Biochemist: The target is Large polyvalent protein-associated domain-containing protein: MSKEANEVVLCVSNAYQKKFYLNENFNGLPQSIRDELKIMCVIYTEDIGGVLELVYDEAGNLELRTSCKEGDFCYDEIGSVLKIKQLRNEKRELLEALEMYYKVLYLGEGLEALDEEEKDE

The starting binder is a nanobody, numbered sequentially along its chain: EVQLVESGGGVVQPGGSLRLSCAASGFRLILFLLSWVRQAPGKGPEWVSRIFVLVDSTYYADSVKGRFTISRDNSKNTLYLQMNSLRPEDTALYYCARWKLSPFEIESSSQGTLVTVSS

Here is the predicted structure of the unmutated complex.
């Protein structure tokens, strides 16, 4: 699921390895936000299994991508889809804030640039 | 329930100072783009200052830069605007607002507090 050219991985939770990884470029996030992100992702993979990957696409939208390893016959693909939908709703504010963070810091969408589009009186 | 409640407006002489407060409830300030907006009589709304705590960034309109300071207290979930060196043209209804990004517009705002600068 790696997307090297135009996408940036934020974090990964892997139930097979029992590991959580946060991309070091995002260590500037407040600790409480990093902890909330880790808890959210780890709880998902403990409940559903498999791998959860949060990835910024080329436009800066944050995608929640799920997968399982080959041969995982217990993986519930339907349950995965339903849980991701529930997670997006329950954590909407956090996920939207993380999109804003990325767009401002890494895509150069400064709030001052938005003011230029609103200069007319 | 999302609420923004402002206070601190009043009448002040030119050169004076005021501090506005905006108490937020129903959401966490750290996750949102917030601003102070003013509307002078007979004019459209004008943003004055913005803050996005997650990026640790503050922004000011050119007309107030150097005179106004936006800040917040996360423990009280409260936003502030310190207004110094006030001028008659700063007279307006001031309110705080929470913005959404798509489309970029005000999602929620307080009712506003009147600031009058006159001798």
């Amino acid at each position: 699921m790696s997307k090297e050219a135009n996408e940036v991985v934020l974090c990964v939770s892997n139930a097979y390895q029992k590991k959580f990884y946060l991309n070091e470029n995002f260590n500037g996030l407040p600790q409480s936000i990093r902890d909330e992100l880790k808890i959210m992702c780890v709880i998902y993979t403990e409940d559903i299994g498999g791998v959860l990957e949060l990835v910024y696409d080329e436009a800066g939208n944050l995608e929640l991508r799920t997968s399982c390893k080959e041969g995982d016959f217990c993986y519930d693909e339907i349950g995965s889809v339903l849980k991701i939908k529930q997670l997006r709703n329950e954590k909407r504010e956090l996920l939207e804030a993380l999109e804003m963070y990325y767009k401002v810091l890494y895509l150069g969408e400064g709030l001052e640039a938005l003011d230029e589009e609103e200069k007319d009186e | 329930e999302v609420q923004l409640v402002e206070s601190g407006g009043g009448v002040v002489q030119p050169g004076g100072s005021l501090r506005l407060s905006c108490a937020a409830s129903g959401f966490r300030l750290i996750l949102f783009l917030l601003s102070w907006v003013r509307q002078a009589p007979g004019k459209g709304p004008e943003w004055v200052s913005r803050i996005f705590v997650l990026v640790d960034s503050t922004y000011y309109a050119d007309s107030v830069k150097g005179r106004f300071t936006i800040s917040r207290d996360n423990s009280k979930n409260t936003l502030y605007l310190q207004m110094n060196s006030l001028r008659p043209e700063d007279t307006a209804l001031y309110y705080c607002a929470r913005w959404k990004l798509s489309p970029f517009e005000i999602e929620s705002s307080s009712q506003g507090t009147l600031v009058t600068v006159s001798s």

Structural biologist: Every structure and every effect on binding here comes from a computer prediction, not a measurement.

Biochemist: What happens with lysine in place of the binder's Arg28 and tyrosine in place of Leu33?

Structural biologist: Predicted affinity decreases sharply. In the parent, the best design so far, these first-loop residues form a salt bridge with target Glu36 and pack against target Leu111, respectively. The mutant has no reliable binding pose, and neither swap can be singled out.

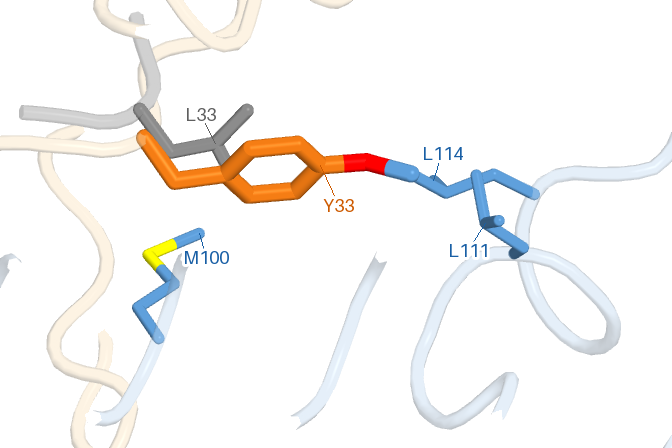
Tyrosine (orange) in place of Leu33 (gray), with target Met100, Leu111 and Leu114 (blue). Throughout, dashed lines are the polar contacts of just the one model drawn; the text counts only contacts that most of the models share.

Biochemist: What about asparagine in place of Leu31, tyrosine in place of Phe32, isoleucine in place of Leu33 and serine in place of Tyr59?

Structural biologist: They are predicted to destabilize the complex greatly, leaving its geometry uncertain. The parent's Leu31 lies against target Glu93, Leu94 and Ala97, and its Tyr59 against target Leu111 and Glu112. Small polar replacements may cover those surfaces poorly.

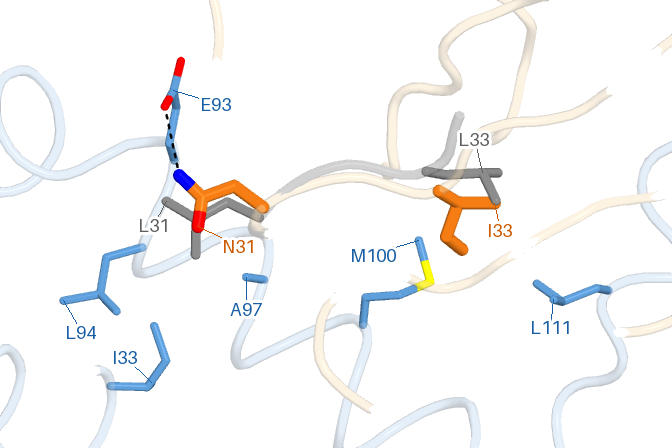
Asparagine in place of Leu31 and isoleucine in place of Leu33, with target Leu94, Ala97 and Leu111.

Biochemist: And leucine in place of Arg28, with arginine in place of Tyr59?

Structural biologist: Predicted affinity falls steeply, and no convincing pose emerges. Leucine cannot pair with target Glu36, while arginine brings a charge to where a ring covers target Leu111. Either could contribute.

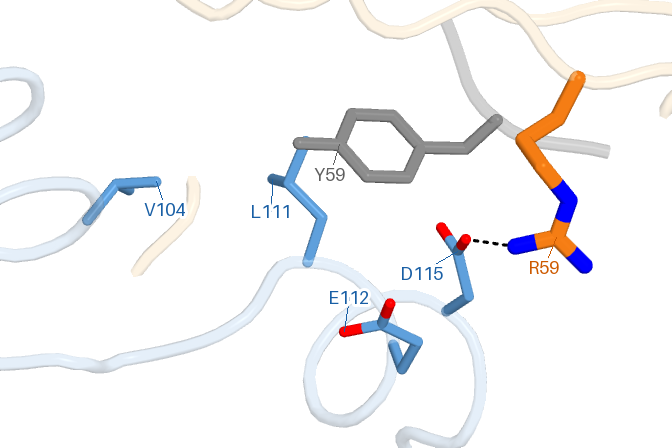
Arginine in place of Tyr59, with target Leu111, Glu112 and Asp115.

Biochemist: How does tyrosine in place of both Arg98 and Phe104 fare?

Structural biologist: This mutant is predicted to destabilize the complex severely. In the parent's third loop, Arg98 grazes target Glu93 and Phe104 rests on target Leu114. The mutant cannot be placed reliably, and these modest contacts don't explain why.

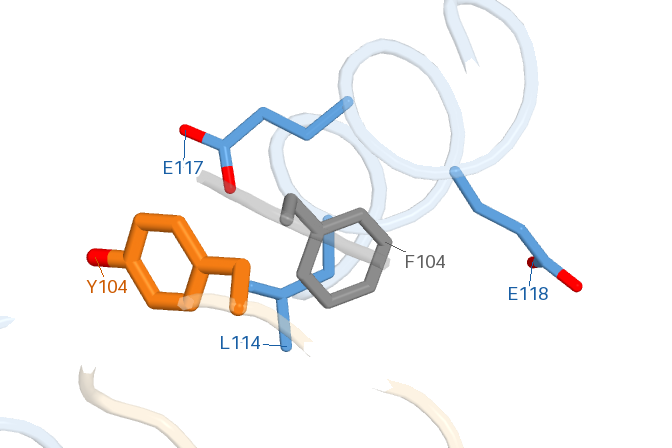
Tyrosine in place of Phe104, with target Leu114, Glu117 and Glu118.

Biochemist: What of alanine in place of Val55 and arginine in place of Phe104?

Structural biologist: Predicted affinity increases, so this mutant becomes the parent. Ala55, in the second loop, keeps valine's contacts with target Tyr101 and Leu105 but lets go of Val104. Arg104 still lies on target Leu114, and binder Arg50 gains packing against target Leu111. Arginine may suit the acidic loop around Leu114, though its effect isn't isolated.

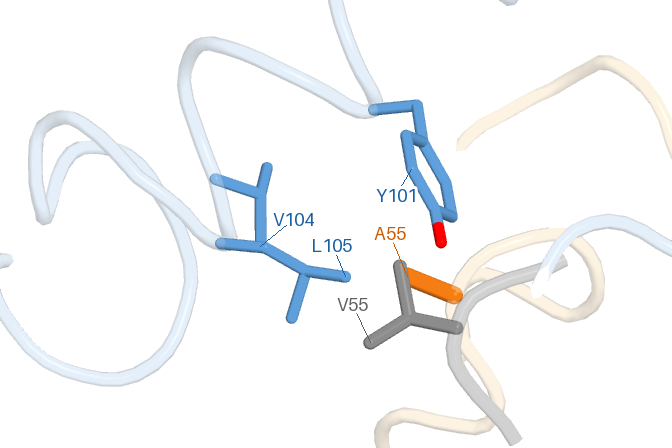
Alanine in place of Val55, with target Tyr101, Val104 and Leu105.

Biochemist: And isoleucine in place of Leu31, with valine in place of Ser57?

Structural biologist: The pair is predicted to stabilize the complex and is carried forward. Ile31 keeps leucine's partners. Where Ser57 only brushes the target, Val57 packs against its Val104, plausibly a better nonpolar match. Binder Phe52 and Leu101 also reach target Ala97, and Arg104 hydrogen-bonds to the backbone of target Gly110.

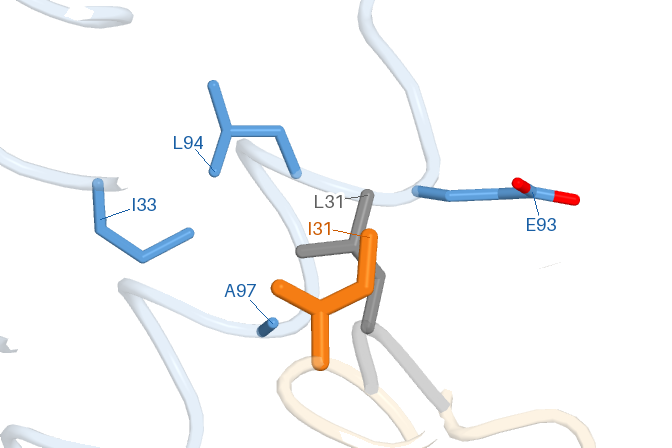
Isoleucine in place of Leu31, with target Glu93, Leu94 and Ala97.

Biochemist: What follows from leucine in place of Arg28 and arginine in place of Phe52?

Structural biologist: A large decrease in predicted affinity, with no dependable pose. Phe52 sits among target Ala97, Met100, Tyr101 and Leu111, where burying a charge is probably costly. Leucine also forfeits the salt bridge to target Glu36.

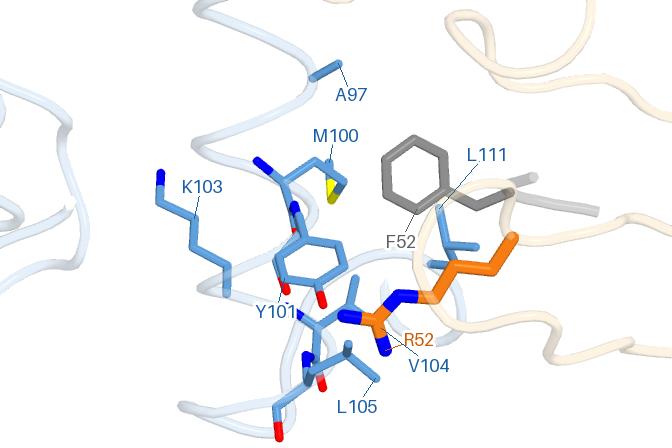
Arginine in place of Phe52, overlaid on the parent's pose, with target Ala97, Met100, Tyr101 and Leu111.

Biochemist: What about methionine in place of both Leu34 and Trp99, aspartate in place of Lys100 and arginine in place of Ser102?

Structural biologist: Together they are predicted to stabilize the complex, and all four stay. Ser102 only skims target Glu96, whereas Arg102 forms a salt bridge with target Glu118. The other three positions make no lasting target contact before or after. The bridge may help, but packing changes too, with binder Phe52 trading target Ala97 for Val104 and Leu105.

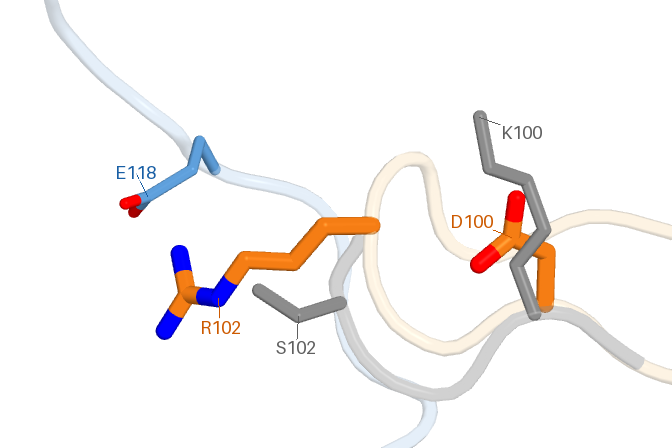
Arginine in place of Ser102 and aspartate in place of Lys100, with target Glu118 and the old binder overlaid on the new pose.

Biochemist: What does glutamate in place of Ile30 do?

Structural biologist: Predicted affinity decreases. Ile30 rests on target Pro30, while glutamate lies against target Ile33 instead. A nonpolar side chain seems to suit this patch better than an acidic one.

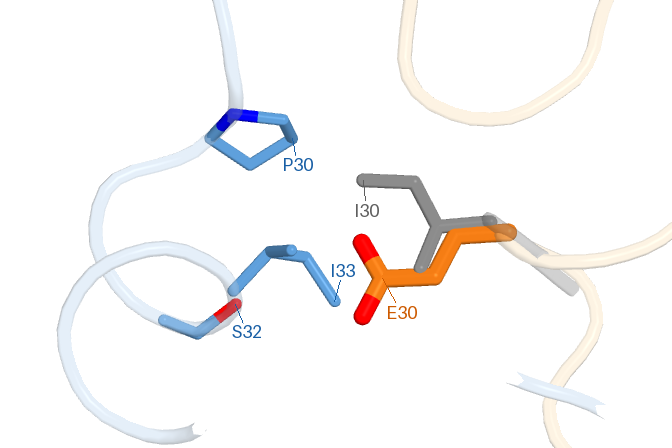
Glutamate in place of Ile30, with target Pro30, Ser32 and Ile33.

Biochemist: And lysine in place of Leu54?

Structural biologist: That swap alone is predicted to destabilize the complex greatly, leaving no trustworthy pose. Leu54 nestles among target Leu29, Ile33, Ala97, Leu98 and Tyr101. This hydrophobic pocket between helices probably cannot compensate for stripping water from lysine's charge.

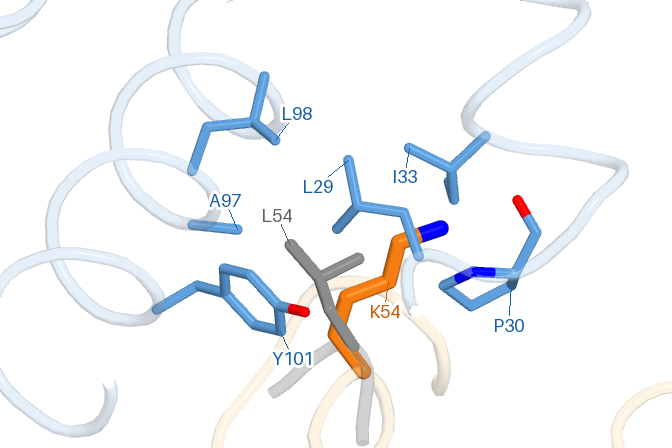
Lysine in place of Leu54, overlaid on the parent's pose, with target Leu29, Ile33, Leu98 and Tyr101.

Biochemist: How about proline in place of Leu29 and glycine in place of Arg104?

Structural biologist: Predicted affinity drops sharply, and the binder shifts. Arg104 packs against target Leu114 and Asp115, while glycine hardly reaches Leu114. Binder position 29 has no stable target contact either way, so any harm from proline may come through the first loop's shape.

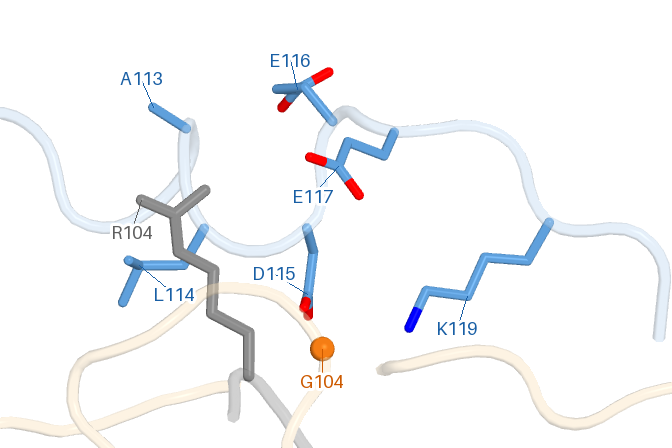
Glycine in place of Arg104, with target Leu114 and Asp115.

Biochemist: What about histidine in place of Ile31 and alanine in place of Arg104?

Structural biologist: They are predicted to destabilize the complex severely, and the pose becomes uncertain. Histidine's polar ring may fit badly where Ile31 meets target Glu93 and Leu94, and alanine offers less surface to target Leu114 and Asp115.

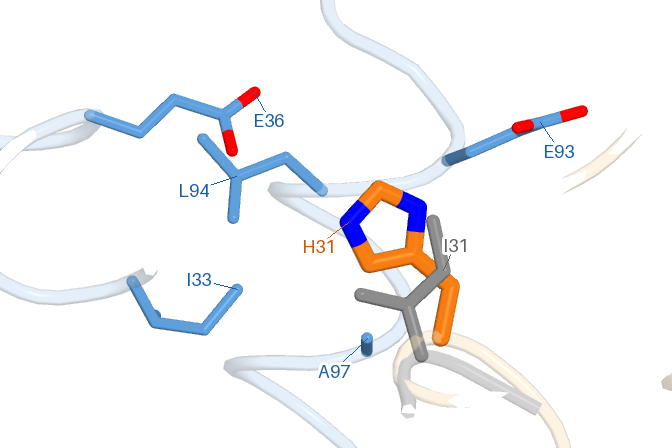
Histidine in place of Ile31, with target Glu93, Leu94 and Ala97.

Biochemist: And glycine in place of Ile31, with isoleucine in place of Leu33?

Structural biologist: Predicted affinity decreases greatly, without a credible pose. Glycine removes the side chain lying on target Glu93 and Leu94 and may loosen the loop. Leu33 only grazes target Leu111 in this parent, but its swap could matter too.

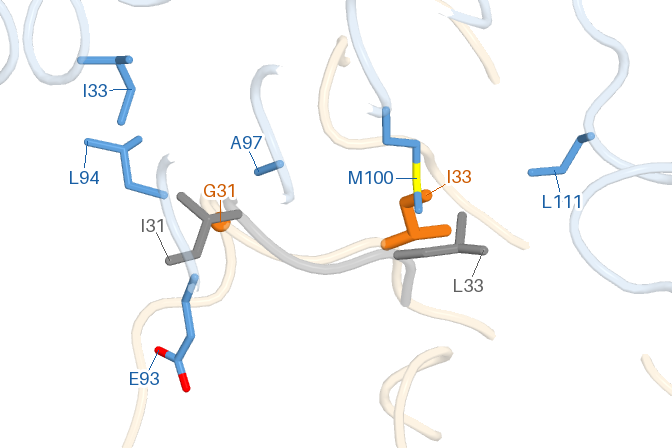
Glycine in place of Ile31 and isoleucine in place of Leu33, overlaid on the parent's pose, with target Glu93, Leu94 and Leu111.

Biochemist: What happens with lysine in place of both Arg28 and Ile31?

Structural biologist: The complex is predicted to be far less stable, with no settled arrangement. Target Glu36 and Glu93 might seem to welcome lysines, but charge pairing may not replace the snug fit of Ile31 against target Leu94.

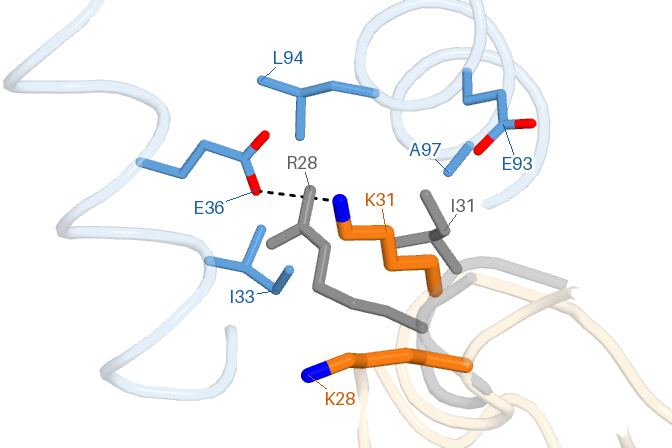
Lysine in place of Arg28 and Ile31, with target Glu36, Glu93 and Leu94.

Biochemist: And threonine in place of Ile30, with arginine in place of Phe52?

Structural biologist: Predicted affinity falls steeply. Ile30 covers target Pro30, and Phe52 covers target Met100, Tyr101, Val104 and Leu105. Neither mutant carrying Arg52 docks convincingly, which suggests this surface disfavors a charge, though each has a second swap.

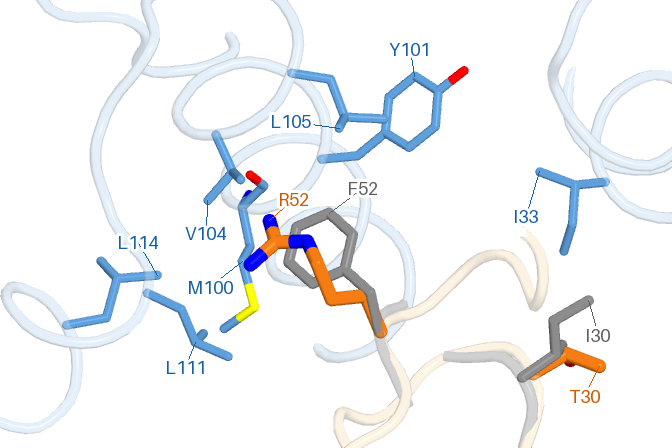
Threonine in place of Ile30 and arginine in place of Phe52, overlaid on the parent's pose, with target Ile33, Met100 and Tyr101.

Biochemist: What of serine in place of both Arg28 and Phe32, glycine in place of Arg104 and leucine in place of Glu107?

Structural biologist: Predicted affinity is about unchanged, so the parent stays. The serines lose the salt bridge to target Glu36 and the packing against Glu93. Gly104 scarcely meets target Leu114, and binder position 107 still has no regular partner. The binder shifts, and new contacts may compensate, including a hydrogen bond from its Arg50 to the backbone of target Leu111.

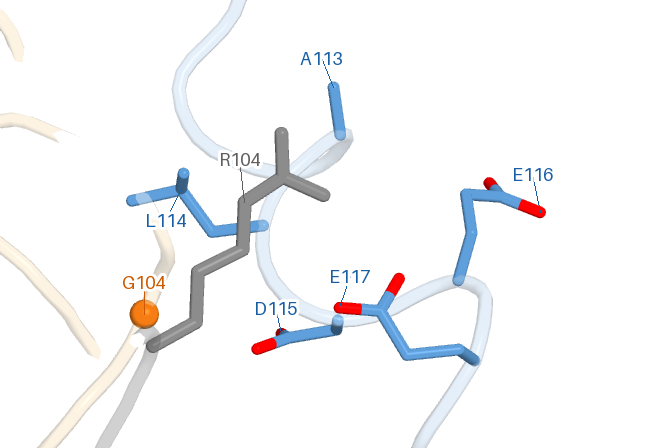
Glycine in place of Arg104, with target Ala113, Leu114 and Asp115.

Biochemist: And serine in place of Phe32 on its own?

Structural biologist: It is predicted to stabilize the complex and joins the parent. Phe32 leans on target Glu93, while serine makes no persistent contact. However, binder Ile30, Ile31 and Leu33 gain packing against target Ile33, Ala97 and Met100, respectively, as the second loop gives up some contacts. Removing the ring may let its neighbors settle closer.

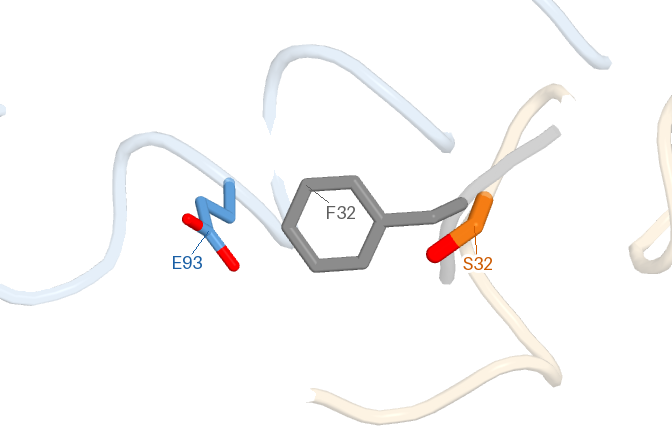
Serine in place of Phe32, with target Glu93.

Biochemist: How about histidine in place of both Ile31 and Leu101, phenylalanine in place of Leu54 and isoleucine in place of Arg104?

Structural biologist: Predicted affinity decreases sharply, and the pose moves. His31 hydrogen-bonds to target Glu36 and Phe54 still occupies the pocket, but both histidines lose touch with target Ala97, and Ile104 cannot keep arginine's salt bridge, now with target Glu109. The added contacts apparently don't make up for the disruption.

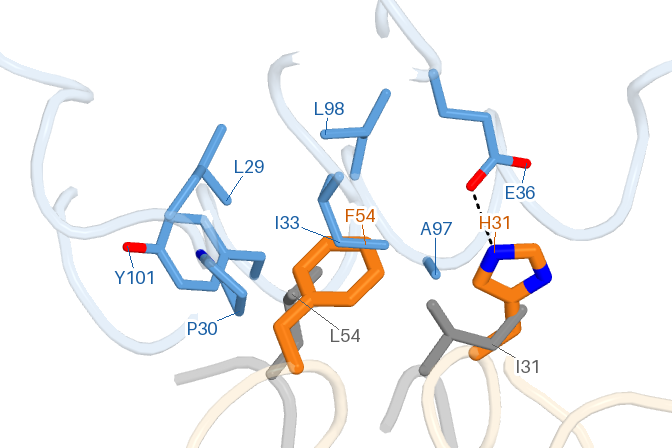
Phenylalanine in place of Leu54 and histidine in place of Ile31, with target Glu36, Ala97 and Tyr101.

Biochemist: And glycine in place of both Arg102 and Arg104?

Structural biologist: Predicted affinity holds roughly level, and the parent is kept. Arg102 loses its salt bridge, now with target Glu99, and Arg104 loses its bridge to target Glu109 and most of its contact with Leu114. Exposed bridges may be worth little, and removing Arg102 may also ease repulsion from target Lys103.

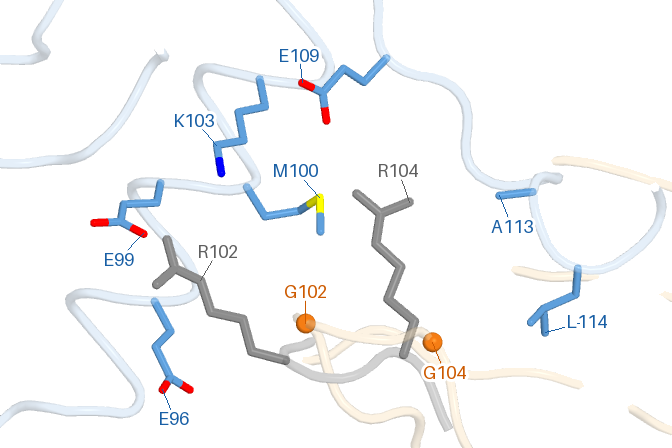
Glycine in place of Arg102 and Arg104, with target Glu99, Lys103, Glu109 and Leu114.

Biochemist: Which design comes out best overall?

Structural biologist: The parent that gains Ser32, with predicted affinity far above the start. It also carries Ile31, Met34, Ala55, Val57, Met99, Asp100, Arg102 and Arg104: EVQLVESGGGVVQPGGSLRLSCAASGFRLIISLMSWVRQAPGKGPEWVSRIFVLADVTYYADSVKGRFTISRDNSKNTLYLQMNSLRPEDTALYYCARMDLRPREIESSSQGTLVTVSS

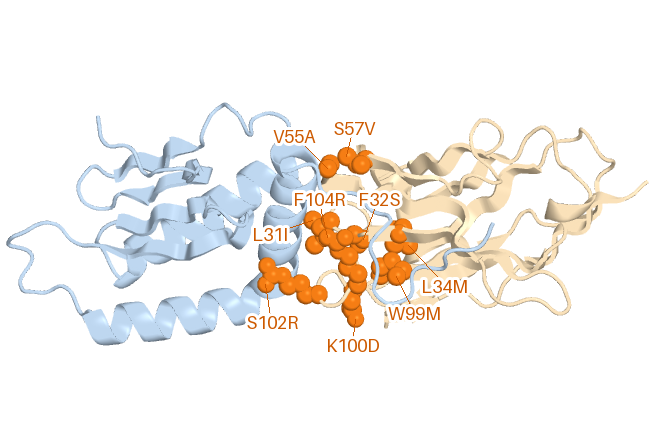
The whole final complex, with the target pale blue, the binder pale orange and side chains that differ from the start as orange spheres.

Biochemist: So what does this target want from a binder?

Structural biologist: The predictions favor nonpolar coverage of its helices and adjoining loops. Single swaps support leucine at binder position 54, in the pocket by target Ile33, Ala97 and Tyr101, and isoleucine at 30, against target Pro30. Combined swaps suggest a branched aliphatic residue at 31, phenylalanine at 52 and small nonpolar residues at 55 and 57. Binder Leu33, Arg50 and Tyr59 cover target Leu111, and binder Leu101 covers target Ala97 and Met100.

At binder position 32, the predictions prefer serine to phenylalanine. Arginines at 28, 102 and 104 pair with target glutamates but appear dispensable in some combinations. The things to avoid are lysine at 54, glutamate at 30 and, less certainly, arginine at 52, proline at 29 and polar residues or glycine at 31.